Q: The target is an HTH asnC-type domain-containing protein from Thermococcus: MPGIDEKDREILRILRKEGRITLTELGKRVGLSPASVKNRVEKLEKLGAIRGYSAIVDPAFLDEYVQAFFELKLAIDDHTIDPILRRIARLEEVQSLYRRSGERQILVRASFHDTDEVKAFAGRLKRFFGKNLERVEVTLIIDTFKENWVSGEGKRR

The starting binder is a nanobody: EVQLVESGGGLVQPGGSLTLSCAASGFTIIPYLMAWYRQAPGKKRELVAGIYPLGDTEYMDSVKGRFTISRDNAKNSVYLQMNSLRAEDTAVYYCATDYDDRSDDYNVWGQGTLVTVSS

The two are predicted to dock like this:
């Protein structure tokens, strides 16, 4: 990848696990001064190698007790649906959204208070796509063992 | 700043035609459901026609074959072509969309345009 060296890659590997690491500590780990690390992090942000920072949150602390995948089979999956996908991606309950190869082209992961909200969301997806949505398959997530390179295990509920 | 503005209403004789326009501003209509509703004096507001983001349409029974809803994403607008108008079509017509993602129904409305069908 142009503009990216092995020190930059090492910084990225650390940051995707420890987003709150200090520049001083990051520098110690990669063998660079804090100033050099700062410059590299700013470069990586400008290049889009770092897309953002966020906390990985236990949804139970937000009263989100149910998480589900929604697999969508669309009659037509071309660029004309991209605005609908971008709309879905902005919904507060949606954690992730992917276009995939294969018959069930769209995968949504979302968080909800209860299963009534899961059902309502499936209906909402139907309204977004109309006749283009041939099938919605809903799979509830029972346990999360890992999420975004960190452990997904926390308090029992 | 999200706004829907209807136009094209007026007085027309029975059997005549009108085209209603709805111009959207502050957002792009592309991923949203768009609809025309109407409300006659003393009556409940009722769905006249709806159009899905990908172009599928729905009509109330009494307007099927007479009215056509369409969308022009490039002009950020929705239209209602009304043909073979009848006195019972007299109403204020409202454009609506489901823009507000906190609700799963039509939740943003224009101010309406009056259609009067009389001899």
């Amino acid at each position: 990848m142009p503009g990216i060296d092995e020190k930059d890659r090492e910084i990225l590997r650390i940051l995707r696990k420890e987003g709150r690491i200090t520049l001083t500590e990051l520098g110690k780990r990669v063998g660079l001064s804090p100033a050099s690390v700062k410059n590299r992090v700013e470069k990586l942000e400008k290049l889009g190698a770092i897309r953002g920072y966020s906390a990985i949150v236990d949804p139970a602390f937000l009263d989100e007790y149910v998480q589900a995948f929604f697999e969508l089979k669309l009659a037509i999956d071309d660029h004309t649906i991209d605005p609908i996908l971008r709309r879905i991606a902005r919904l507060e309950e949606v954690q992730s959204l992917y276009r995939r190869s294969g018959e069930r082209q769209i995968l949504v992961r979302a968080s909800f208070h209860d299963t009534d909200e899961v059902k309502a969301f499936a209906g909402r997806l139907k309204r977004f796509f109309g006749k283009n949505l041939e099938r919605v398959e809903v799979t509830l997530i029972i346990d999360t063992f890992k999420e975004n390179w960190v452990s997904g295990e926390g308090k029992r509920r | 700043e999200v706004q829907l503005v209807e136009s094209g209403g007026g007085l027309v004789q029975p059997g005549g035609s009108l085209t209603l326009s709805c111009a959207a501003s502050g957002f792009t209509i592309i991923p949203y459901l768009m609809a025309w509703y109407r409300q006659a004096p003393g009556k409940k507001r009722e769905l006249v026609a709806g159009i899905y983001p990908l172009g599928d349409t729905e009509y109330m029974d009494s307007v099927k074959g007479r009215f056509t809803i369409s969308r022009d994403n490039a002009k950020n607008s929705v239209y209602l072509q009304m043909n073979s108008l009848r006195a019972e079509d007299t109403a204020v017509y409202y454009c609506a969309t489901d823009y507000d993602d906190r609700s799963d129904d039509y939740n943003v409305w224009g101010q309406g345009t009056l259609v009067t069908v009389s001899s």

A: All structures and outcomes here are computed predictions, and no binding has been measured.

Q: Numbering sequentially along each chain, what happens with asparagine in place of the binder's Leu54?

A: This CDR2 leucine rests against the target's Ile81, Ile84 and Asn132. The mutation is predicted to be very harmful, and the nanobody can no longer be placed reliably on the target. A polar amide is probably a poor partner for the nonpolar isoleucines.

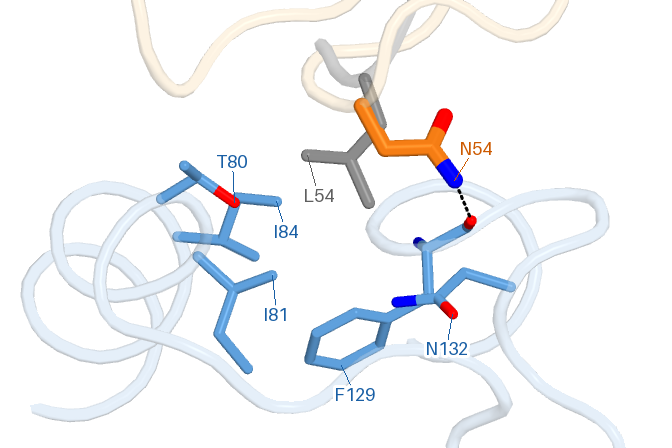
Asparagine (orange) in place of Leu54 (gray), with target residues including Ile81, Ile84 and Asn132 in blue. The close-ups each come from a single predicted structure, whose polar contacts are dashed; the description keeps to bonds found in a majority of the models.

Q: What about glutamate in place of Asp56?

A: Asp56, also in CDR2, touches the target's Lys131 and hydrogen-bonds to its backbone. The swap is predicted to be harmless but brings no gain, so aspartate stays. Glutamate makes the same contacts, suggesting room for a longer acidic side chain.

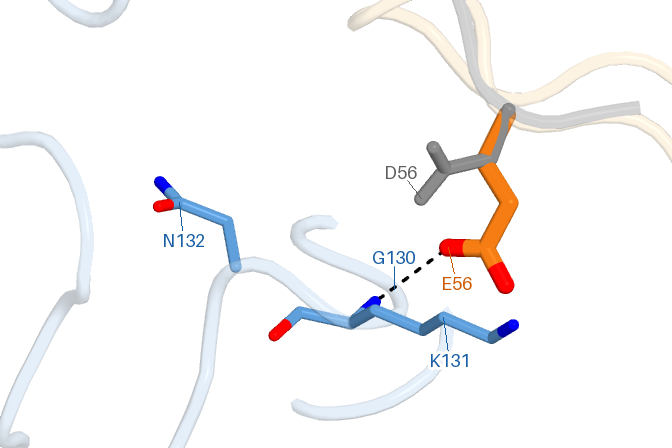
Glutamate in place of Asp56, beside the target's Gly130, Lys131 and Asn132.

Q: And asparagine in place of Asp98?

A: In CDR3, Asp98 holds the target's Arg87 through a salt bridge and a hydrogen bond from its own backbone. This mutation is predicted to be strongly harmful. Asparagine still hydrogen-bonds to Arg87 but cannot pair with its charge, which is the likely cost. Elsewhere, the binder's Leu33 leaves target Arg127, and target Arg124 switches its salt bridge from the binder's Asp101 to Asp104.

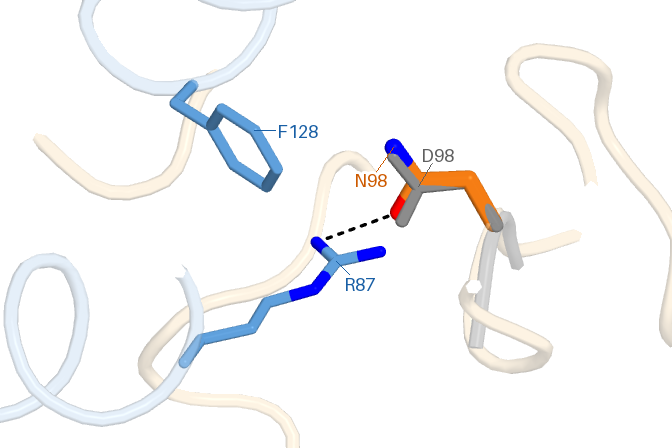
Asparagine in place of Asp98, with the target's Arg87 and Phe128.

Q: How does the variant with tyrosine in place of Leu54 fare?

A: Replacing the leucine that lies on the target's Ile81, Ile84 and Asn132 is again predicted to be very harmful. Tyrosine touches Ile84 and Phe129 and hydrogen-bonds to Asn132, but loses Ile81, while the binder's Tyr52, Pro53 and Asp101 also give up contacts. Together with the asparagine result, this suggests a site suited to a nonpolar side chain of moderate size.

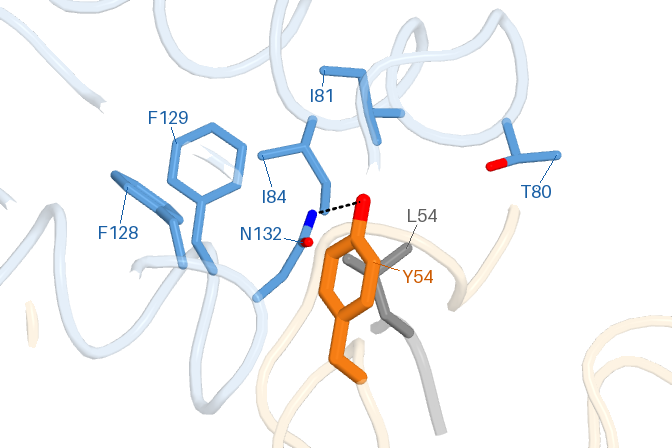
Tyrosine in place of Leu54, among the target's Ile81, Ile84, Phe129 and Asn132.

Q: What does methionine in place of Pro31 do?

A: This CDR1 proline nestles against the target's Pro83, Ile84 and Arg87, with its backbone hydrogen-bonded to the arginine. The mutation is predicted to be severely harmful. Methionine keeps that bond but stops packing against Arg87, and the binder's Ile30 comes off Pro83. Proline's compact, rigid ring may shape the loop to fit this helix.

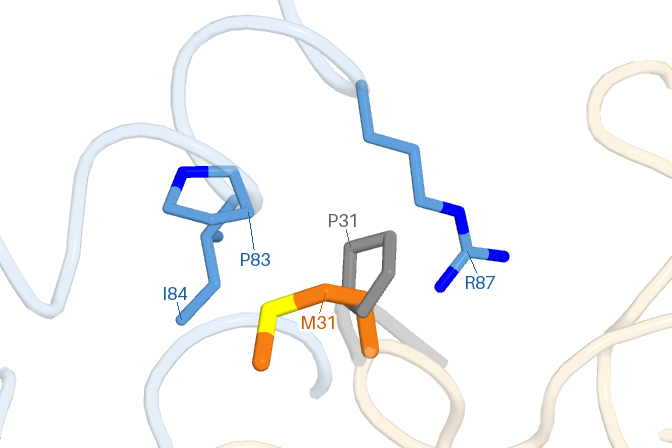
Methionine in place of Pro31, facing the target's Pro83, Ile84 and Arg87.

Q: And glutamate in place of Tyr32?

A: Tyr32 of CDR1 lies against the target's Arg87. Glutamate is predicted to be very harmful, leaving no dependable model of the complex. Although an acid might seem a natural partner for arginine, the broad surface of the aromatic ring may matter more here.

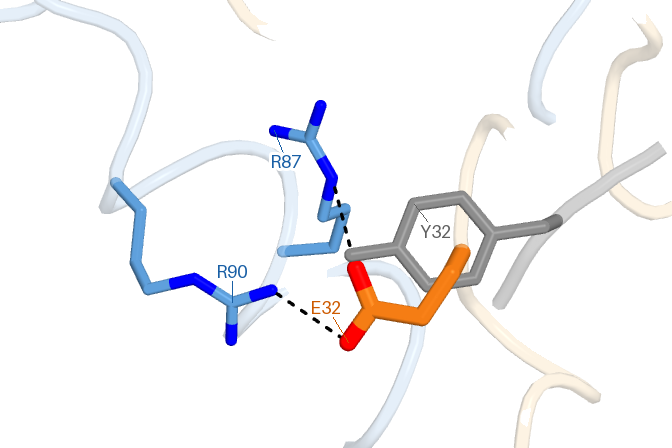
Glutamate in place of Tyr32, with the target's Arg87 and Arg90.

Q: What comes of tyrosine in place of Ser103?

A: Ser103, in CDR3, only grazes the target's Arg124. The mutation is predicted to be helpful, and this variant becomes the best design so far. Tyrosine also scarcely reaches Arg124, so its own contacts do not explain the gain. The effect may be indirect: the neighboring Asp104 gains a salt bridge to target Arg124 while losing its backbone hydrogen bond to target Arg127.

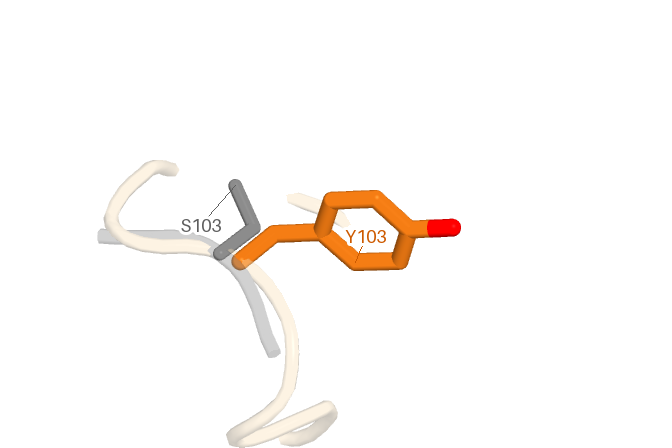
Tyrosine in place of Ser103, with no target residue near enough to show.

Q: With Tyr103 carried forward, what about isoleucine in place of Asp104?

A: Asp104 now leans on the target's Arg124 and forms salt bridges with it and Arg127. Isoleucine is predicted to be harmful. It makes only a hydrogen bond from its backbone to Arg127, so losing the negative charge beside these arginines probably accounts for the decline.

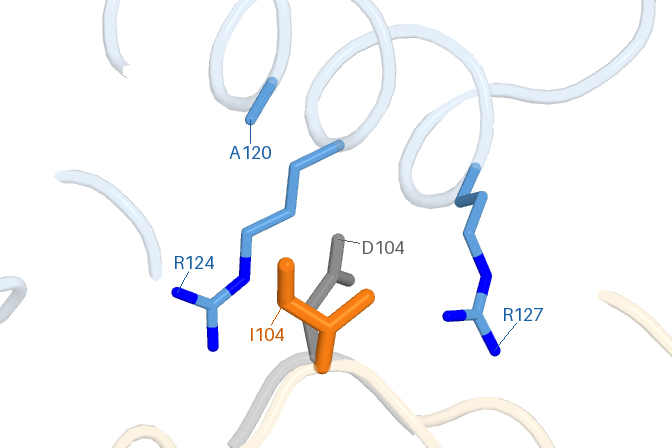
Isoleucine in place of Asp104, near the target's Ala120, Arg124 and Arg127.

Q: And glycine in place of Asp56?

A: The aspartate still touches the target's Lys131 and bonds to its backbone. Removing its side chain is predicted to be harmful, and glycine makes no lasting contact with the target. Since glutamate is tolerated, the position seems to need a side chain able to reach that backbone and accept a hydrogen bond.

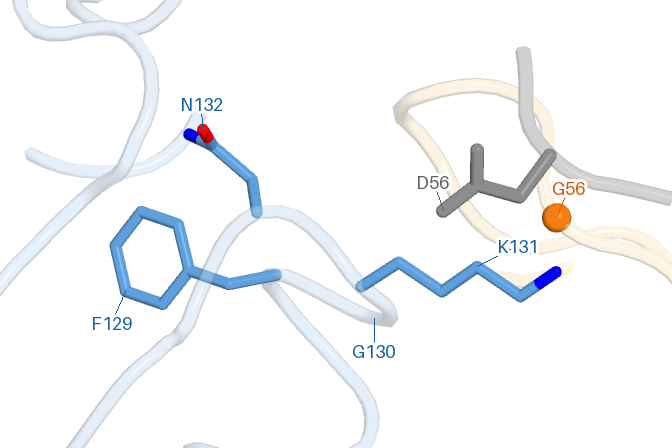
Glycine in place of Asp56, alongside target residues Phe129 to Asn132.

Q: What happens with glutamine in place of Leu33?

A: In the best design so far, this CDR1 leucine contacts the target's Arg127 and Phe128. The mutation is predicted to be harmless, with no real improvement, so leucine is kept. Glutamine merely brushes the target's Arg87 and Arg127, which suggests that leucine's packing contributes little.

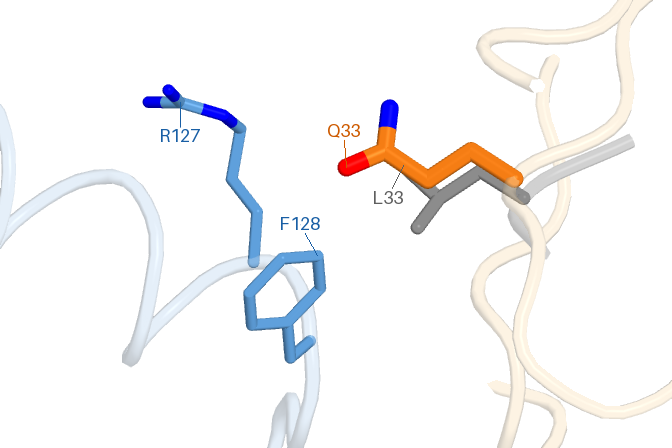
Glutamine in place of Leu33, with the target's Arg127 and Phe128.

Q: How about glycine in place of Asp98?

A: Asp98 has its salt bridge and backbone hydrogen bond to the target's Arg87. Glycine is predicted to be very harmful and has no stable hold on the target. The binder's Tyr32 loses a hydrogen bond to target Arg90, and its Asp101 trades target Arg87 and Leu91 for Arg127. New packing by Tyr103 against the target's Ala120 and Arg124 does not compensate. As with asparagine, the missing charge seems to unsettle a wider network.

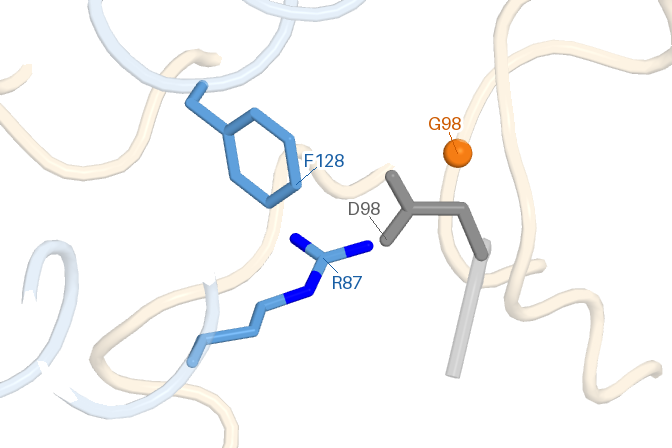
Glycine in place of Asp98, beside the target's Arg87 and Phe128.

Q: What does lysine in place of Tyr52 do?

A: Tyr52, in CDR2, sits against the target's Arg127 and Gly130. Lysine is predicted to be helpful and joins Tyr103 in the best design so far. It touches only Arg127, but the binder's Leu54 now reaches target Phe129, and Asp56 reaches target Gly130. Lysine and arginine are both positive, so a likelier explanation than attraction between them is that a slimmer, flexible side chain lets the loop settle closer.

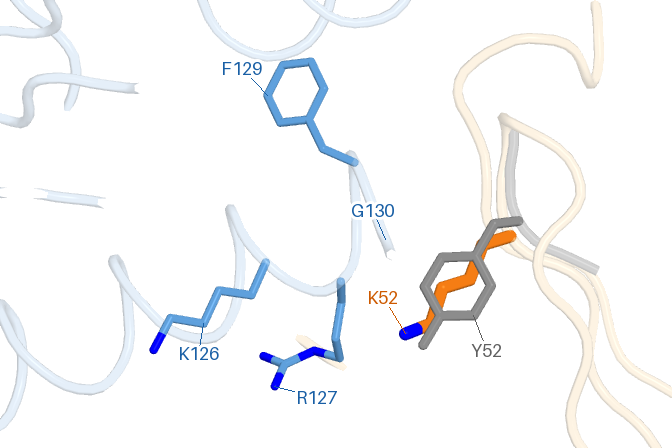
Lysine in place of Tyr52, near the target's Lys126, Arg127, Phe129 and Gly130.

Q: On that background, what about tyrosine in place of Leu33?

A: Leu33 still meets the target's Arg127 and Phe128. This mutation is predicted to be strongly harmful. Tyrosine lies against Arg127 and bonds to its backbone, and the binder's Asp98 gains a salt bridge to that arginine. However, CDR2 residues Lys52, Pro53 and Asp56 lose their packing on the target's Arg127, Phe128 and Gly130, respectively. Given that glutamine is tolerated, the bulky ring probably crowds CDR2 away.

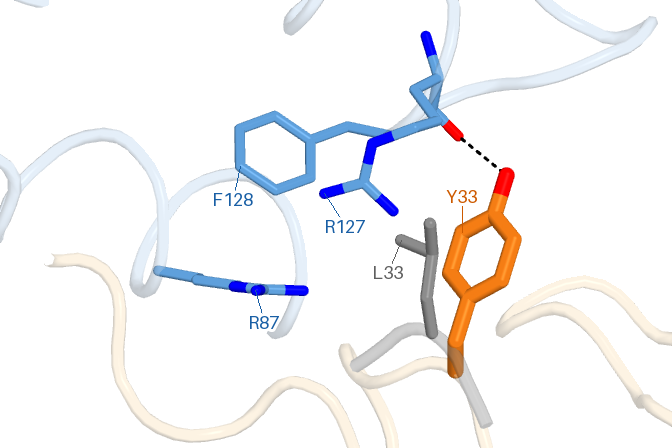
Tyrosine in place of Leu33, with the target's Arg87, Arg127 and Phe128.

Q: And asparagine in place of Tyr103?

A: In the best design so far, the backbone of Tyr103 hydrogen-bonds to the target's Arg124. Asparagine is predicted to be harmful. It retains that bond, so the contacts leave unexplained why tyrosine does better than either asparagine or serine.

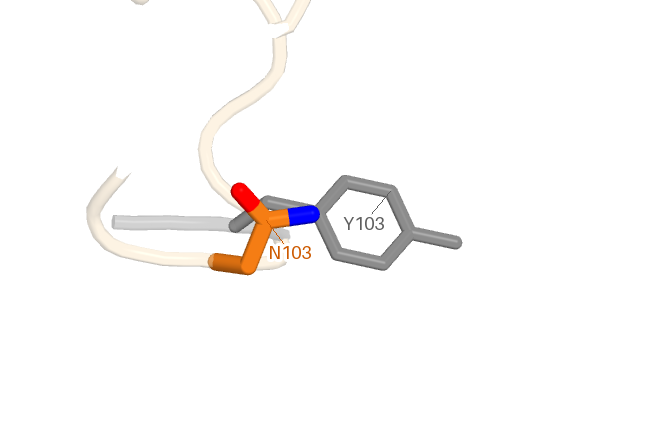
Asparagine in place of Tyr103, with no target residue close enough to appear.

Q: What happens with glutamine in place of Pro31?

A: Pro31 still fits against the target's Pro83, Ile84 and Arg87, its backbone bonded to Arg87. Glutamine is predicted to be very harmful, and the nanobody's position becomes uncertain. Like methionine, it is long and flexible, and probably cannot reproduce proline's fit.

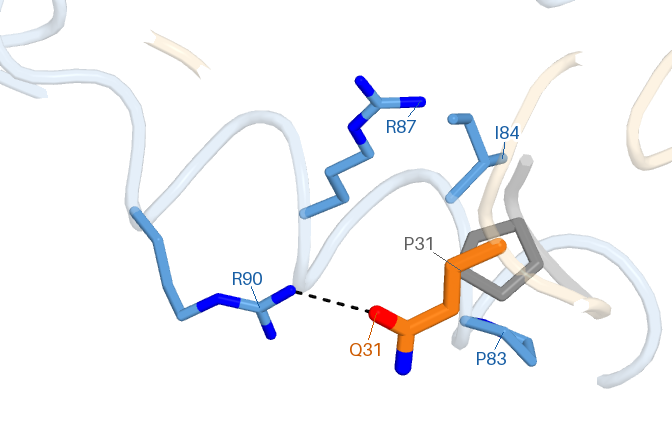
Glutamine in place of Pro31, with the target's Pro83, Ile84, Arg87 and Arg90.

Q: Which design is best overall?

A: It carries lysine in place of Tyr52 and tyrosine in place of Ser103. It is predicted to be far better than the starting nanobody, with a confidently modelled interface. Its sequence is: EVQLVESGGGLVQPGGSLTLSCAASGFTIIPYLMAWYRQAPGKKRELVAGIKPLGDTEYMDSVKGRFTISRDNAKNSVYLQMNSLRAEDTAVYYCATDYDDRYDDYNVWGQGTLVTVSS

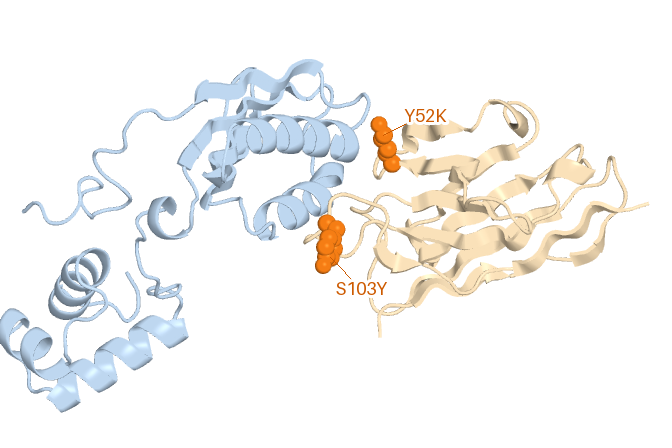
The whole complex, with the target pale blue, the binder pale orange, and the binder's Lys52 and Tyr103 as orange spheres.

Q: What does this target want from a binder?

A: The predictions favor acidic CDR3 residues facing the target's arginines: Asp98 above all, joined by Asp101 at Arg87, and Asp104 at Arg124 and Arg127. Along the target helix bearing Ile84 and Arg87, they favor close packing by the binder's rigid Pro31, aromatic Tyr32 and medium-sized, nonpolar Leu54. Binder position 56 suits aspartate or glutamate, reaching the backbone of target Lys131. Lysine is preferred to tyrosine at binder position 52, and tyrosine is preferred at 103, though the reasons are less certain.

They argue against removing the charge at binder positions 98 or 104, putting long flexible side chains at 31, exchanging the ring at 32 for an acid, making 54 polar or bulky, or stripping 56 to glycine. Position 33 accepts leucine or glutamine but not the larger tyrosine, whose new hydrogen bond appears to be a poor trade for the fit of a neighboring loop.